The target is the flagellar export chaperone FliS from Tatumella: MKSMTGANAYATISVESAVLSASQSQLTTLLFEGALNALAQARLYIDDGNIKGKGPALSRAMNIIENGLKGPLLEWREDPLAAQLISLYDYMVFRLLQASLHNDAAAVSEAERLLKDITSGWKQSLQLPSGQEGSL

The starting binder is a nanobody, numbered sequentially along its chain: QVQLVESGGGLVQAGGSLRLSCAASGSVSNILAMGWYRQAPGKQREVVATSFGGRFTSYADSVKGRFTISRDNDKNTVDLQMNNLKPEDTADYYCRALVVESIFGFGDYWGQGTQVTVSS

Predicted starting complex, target first:
Amino acid sequence: MKSMTGANAYATISVESAVLSASQSQLTTLLFEGALNALAQARLYIDDGNIKGKGPALSRAMNIIENGLKGPLLEWREDPLAAQLISLYDYMVFRLLQASLHNDAAAVSEAERLLKDITSGWKQSLQLPSGQEGSL
Amino acid sequence: QVQLVESGGGLVQAGGSLRLSCAASGSVSNILAMGWYRQAPGKQREVVATSFGGRFTSYADSVKGRFTISRDNDKNTVDLQMNNLKPEDTADYYCRALVVESIFGFGDYWGQGTQVTVSS
């Protein structure tokens, strides 16, 4: 008659505690990493033929990309760099929809590679001195 | 919440230089982007320059090569160095910041502006 095991409850509390303890500078990094983790899971599920795991993993990745990463840029879309990022995120979601429809692990891998490149560029940008010029 | 305060505007002769500064205060630890916009009387507000993450920059075509945006992460400021100013650069200049405030919450903030007048 237990509604929840101790291990399950502990795992839930640990995730919420990590999010609540993250600094403001870490929130964007958590979004990138969360999307990358979901993509890696989706790719493995597709490769293993695990239809039950595939859908939720792809949905989680697309939600983070659309609402967490793209959403804030929409008010800035007149800026050329923001517009480029929006287009890349839209392309990733398009490829992930193709992956869901056709069990296409290569489409997931492409979205994963693009997101890794953006994530690496973002992290490098935060570590470099101001005044240097770069593009994504 | 984030507050943005611009400074450094004024009157300058054509061909001159001016440096605008924008200071961010409040919950400033996760500013995703900062930028400069301008609005001349009777015209639409337009983007001038943007800094993403501290070093990735974007410029309007009309200011490339003349204006430089730079960000000081220690002071949470973004500056606009404006060189070779022209009368058409006359406008109110506004600072803007995009801030990540929670896992899916974002703030979009504007300063009150600083006037730049370029005389011929």

All structures and binding outcomes here are computed rather than measured.

Q: Are the binder edits N to S at position 30 and V to Q at position 100 expected to raise or lower affinity?

A: They are expected to lower it, so the starting design remains the parent, the best so far. Its N30, in CDR1, hydrogen-bonds to the backbone of target Q24, and its V100, in CDR3, rests on target L27. The candidate has no reliable pose. Serine may be too short or glutamine too polar, but their effects cannot be separated.

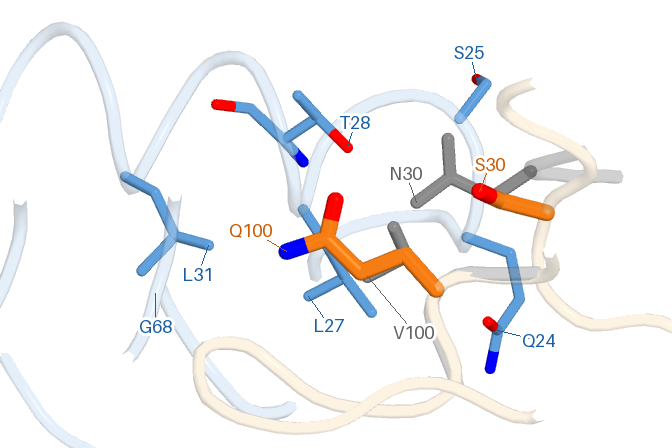
Edits at 30 and 100, overlaid on the parent's pose near target Q24 and L27, with old side chains gray, new ones orange and target residues blue. The close-ups each come from a single predicted structure, whose polar contacts are dashed; the description keeps to bonds found in a majority of the models.

Q: Could you say whether N to D at position 30, with F to W at position 106, is favourable for binding?

A: Yes, it is predicted to be highly favourable, and this candidate becomes the parent. D30 trades the bond to target Q24 for hydrogen bonds to the backbone of L27 and T28, near the start of a helix, where exposed NH groups suit a carboxylate. In CDR3, F106 lies against target P72, whereas the broader W106 also covers G71 and E75. Binder F104 additionally reaches target I64. Either edit, or both, could account for the gain.

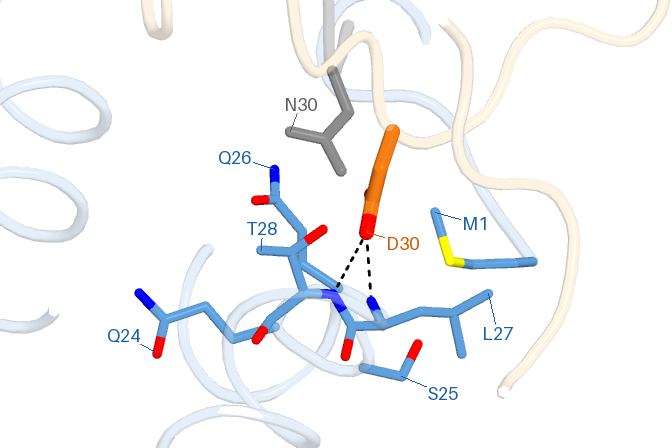
N to D at position 30, beside target Q24, L27 and T28.

Q: Does L to K at position 32 strengthen or weaken the modelled complex?

A: It weakens it greatly, and the parent stays. L32, in CDR1, sits against target W122, while the lysine version finds no convincing placement. A charged group is probably costly where a hydrophobic side chain meets the aromatic ring.

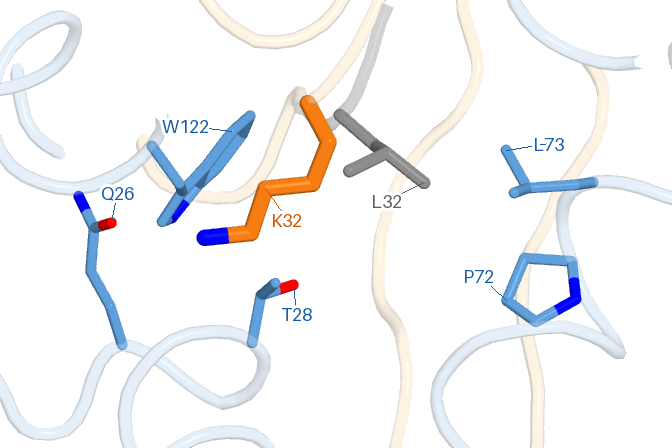
L to K at position 32, overlaid on the parent's pose near target L73 and W122.

Q: How do D to G at position 30 and L to A at position 32 look for binding?

A: Very poor: predicted binding deteriorates sharply, and both are dropped. Glycine cannot make D30's side-chain bonds to target L27 and T28, and alanine offers W122 much less surface than leucine. Either loss might explain why the binder's position becomes uncertain.

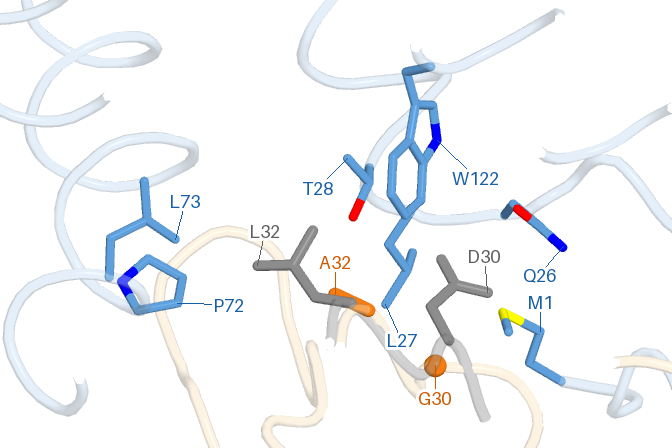
Edits at 30 and 32, overlaid on the parent's pose near target L27, T28 and W122.

Q: Are D to S at position 30 and F to I at position 52 expected to enhance or reduce affinity?

A: They are expected to reduce it greatly, leaving the parent in place. Serine removes the carboxylate that binds the target's L27 and T28 backbone. Isoleucine replaces a flat CDR2 ring lying against target L73, L81 and A82 with a smaller, branched group. No dependable pose emerges, and neither edit can be singled out.

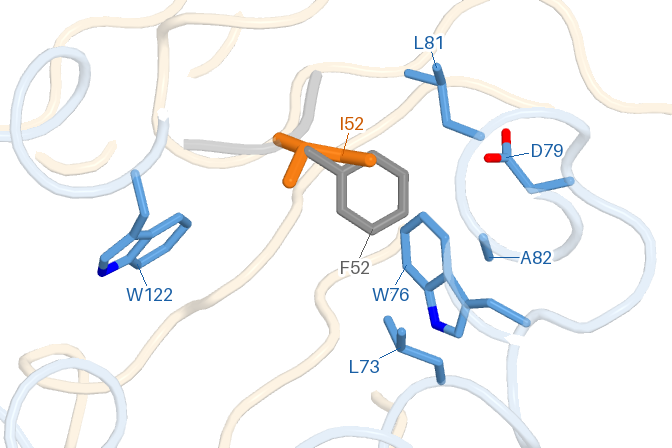
F to I at position 52, overlaid on the parent's pose near target L73, L81 and A82.

Q: Is S to G at position 29 a favourable change for binding?

A: It is predicted to be about neutral, so the parent is kept. S29, in CDR1, has no consistent contact with the target, and glycine only grazes target S23. Binder D30 gains packing against target L27, while framework Y37 loses packing against target E78. The serine side chain seems to contribute little.

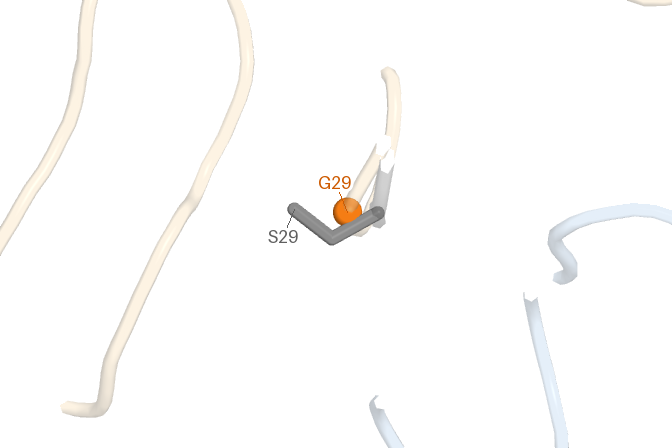
S to G at position 29, with the parent overlaid on the new pose and no target residue near enough to draw.

Q: Does W to M at position 106 strengthen or weaken the predicted complex?

A: It weakens it severely, and tryptophan stays. W106 spreads over target G71, P72 and E75, but with methionine the binder has no trustworthy pose. Aromatic rings stack well against proline, and a thin, flexible chain probably cannot replace that broad face.

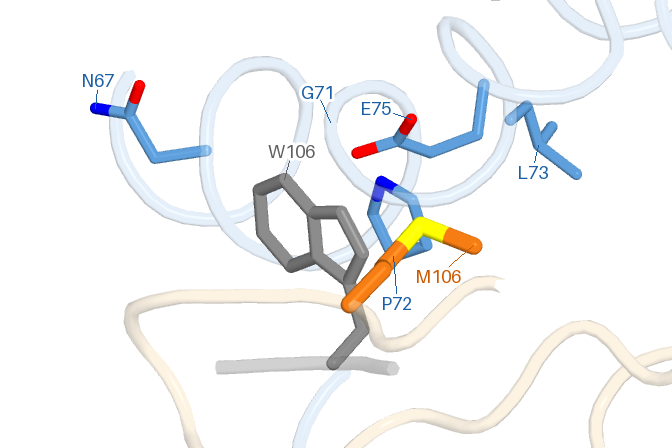
W to M at position 106, overlaid on the parent's pose near target G71, P72 and E75.

Q: How do R to L at position 55 and R to V at position 96 look for binding?

A: Very poor, with a steep predicted decline, so neither is kept. R55, in CDR2, hydrogen-bonds to target Q124 and leans on S125. R96, in CDR3, bonds to the target's E75 backbone, lies against W76 and forms a salt bridge with E78. Hydrocarbon side chains cannot supply those polar interactions, which may be why no clear pose remains.

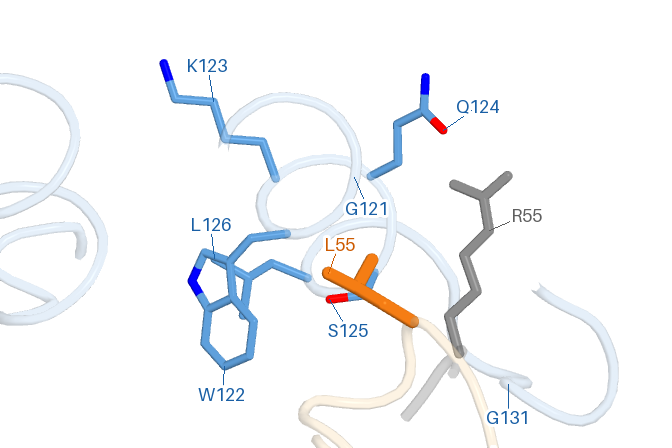
R to L at position 55, overlaid on the parent's pose near target Q124 and S125.

Q: Are L to F at position 98 and W to F at position 106 expected to increase or decrease affinity?

A: A large decrease is expected, and the parent stands. L98, in CDR3, nestles against target P72, L73 and W76, while W106 also meets P72. The candidate cannot be placed reliably. Phenylalanine might crowd the first site and cover less of the second, though the starting design does dock with F106.

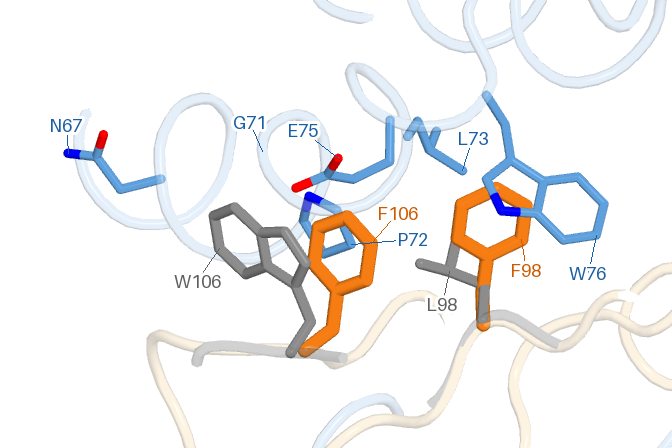
Edits at 98 and 106, overlaid on the parent's pose near target P72, L73 and W76.

Q: Could you say whether F to L at position 56 favours binding?

A: Yes, it is predicted to, and this candidate is the new parent. F56, in CDR2, contacts target G121 and L136. L56 instead rests on target S125 and hydrogen-bonds to it through its own backbone. Binder R55 gains a backbone-to-backbone bond with S125, although binder F52 loses target L73. The smaller side chain may let the loop settle against S125.

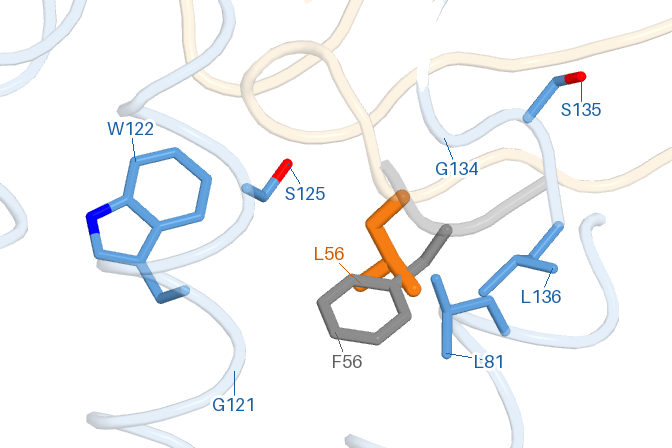
F to L at position 56, among target G121, S125 and L136.

Q: Does G to L at position 53 strengthen or weaken the modelled complex?

A: It weakens it, so glycine is retained. G53, in CDR2, only brushes target W122, S125 and L126. Leucine packs against target L85 and W122 and makes a backbone bond to S125, and binder L32 and F52 gain contacts too. However, binder F52, G54 and R55 each lose a backbone hydrogen bond to S125. The added bulk seems to disturb a network worth more than the extra packing.

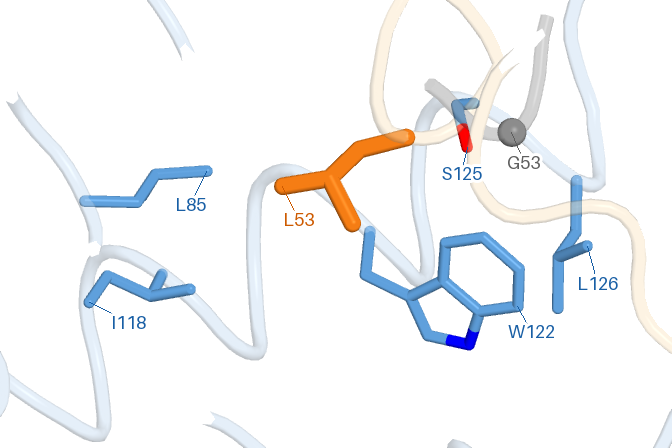
G to L at position 53, near target L85, W122 and S125.

Q: How do V to I at position 100 and I to L at position 103 look for binding?

A: Promising: predicted binding improves, and both pass into the new parent. I100 keeps valine's contact with target L27 and extends to P72, while L103, also in CDR3, meets target L31 as isoleucine does. Binder R55 and F104 lose packing against target S125 and N63, respectively. Fuller hydrophobic coverage at 100 is a plausible cause, but neither edit is tested alone.

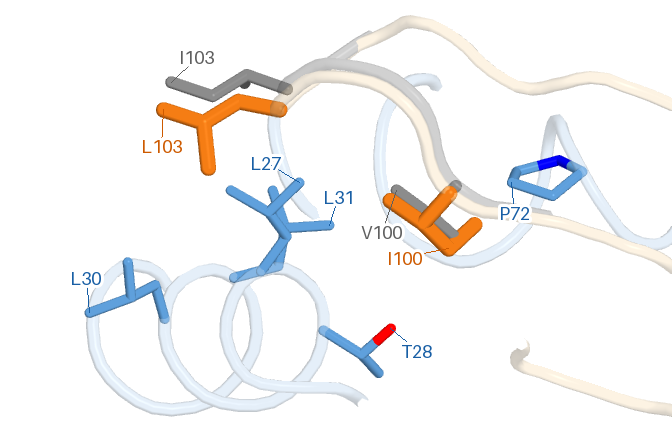
Edits at 100 and 103, beside target L27, L31 and P72.

Q: Is L to F at position 32 expected to enhance or reduce affinity?

A: It is expected to reduce it, and leucine stays. The ring keeps target W122 and adds T28 and L73. Yet binder S29 loses its backbone bond with target S25, and binder R96 loses its salt bridge with target E78. The larger group may shift the binder enough to break these links.

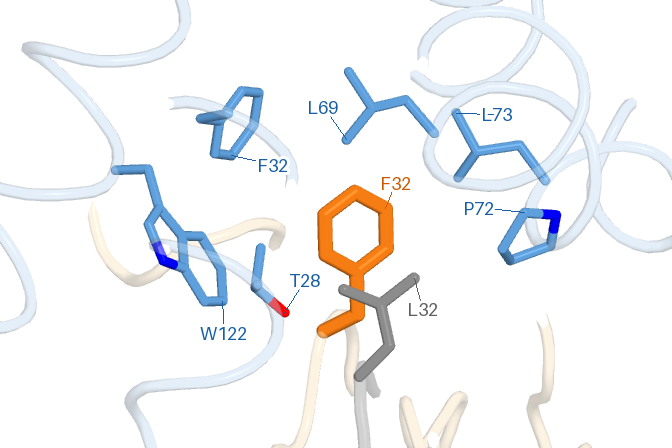
L to F at position 32, near target T28, L73 and W122.

Q: Are R to S at position 96 and L to F at position 98 favourable for binding?

A: No, they are predicted to be highly unfavourable, and both are discarded. Serine lacks the reach and charge with which R96 engages target E75, W76 and E78. Phenylalanine may fit poorly where L98 meets target P72 and W76. With two edits and no credible pose, the cause remains open.

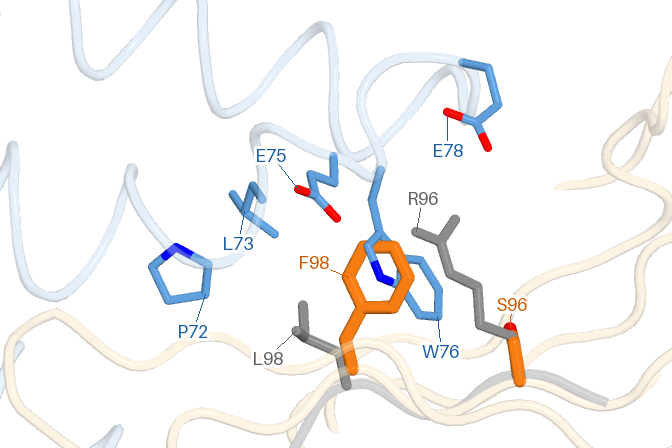
Edits at 96 and 98, overlaid on the parent's pose near target P72, W76 and E78.

Q: Do F to M at position 52 and S to D at position 58 strengthen or weaken the predicted complex?

A: They weaken it greatly, and the parent holds. F52 lies against target D79, L81 and A82, and S58, also in CDR2, hydrogen-bonds to D79. Methionine gives up the ring, while aspartate would put one negative charge beside another. Either could explain the lack of a well-defined pose.

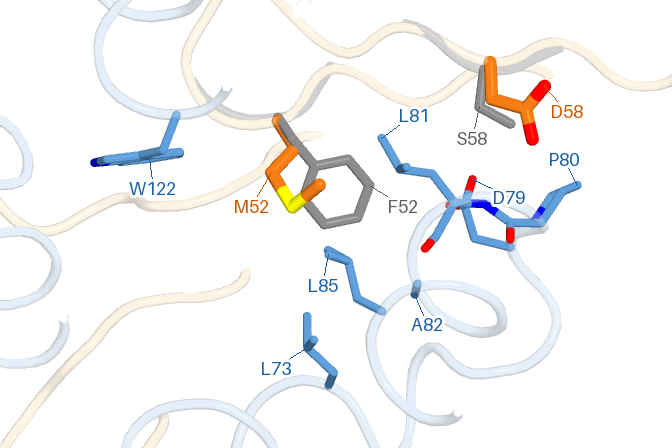
Edits at 52 and 58, overlaid on the parent's pose near target D79, L81 and A82.

The best design overall carries D30, L56, I100, L103 and W106, and is predicted to bind far better than the start: QVQLVESGGGLVQAGGSLRLSCAASGSVSDILAMGWYRQAPGKQREVVATSFGGRLTSYADSVKGRFTISRDNDKNTVDLQMNNLKPEDTADYYCRALVIESLFGWGDYWGQGTQVTVSS

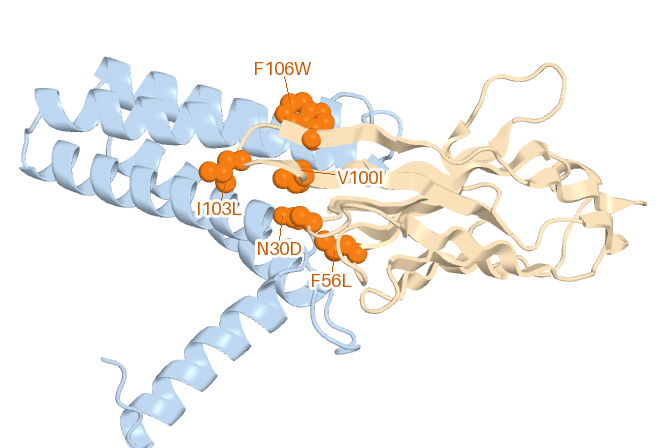
The final complex, with the target pale blue, the binder pale orange and side chains that differ from the start as orange spheres.

Q: What does this target want from a binder?

A: The predictions favor hydrophobic side chains of well-matched size, held by a few polar anchors. In CDR1, these are D30 at the target's L27 and T28 backbone, and a medium-sized L32 on W122. In CDR3, aliphatic L98, I100 and L103 cover target W76, P72, L27 and L31, with aromatic F104 over I64, N67 and G68, and W106 over G71 and P72.

The target's acidic E78 and D79 suit positive charge and hydrogen-bond donors: binder R96 and Y37 for the first, T50 and S58 for the second. CDR2 does best with F52 against target L81 and A82, glycine at 53 and leucine at 56, letting its backbone bond to target S125.

The predictions argue against charge or an aromatic ring at 32, bulk at 53 and methionine at 106. Losing D30, F52 or R96, or introducing F98 or D58, also looks risky, though that evidence comes only from paired edits. Extra packing is not favored when it costs established hydrogen bonds or the salt bridge.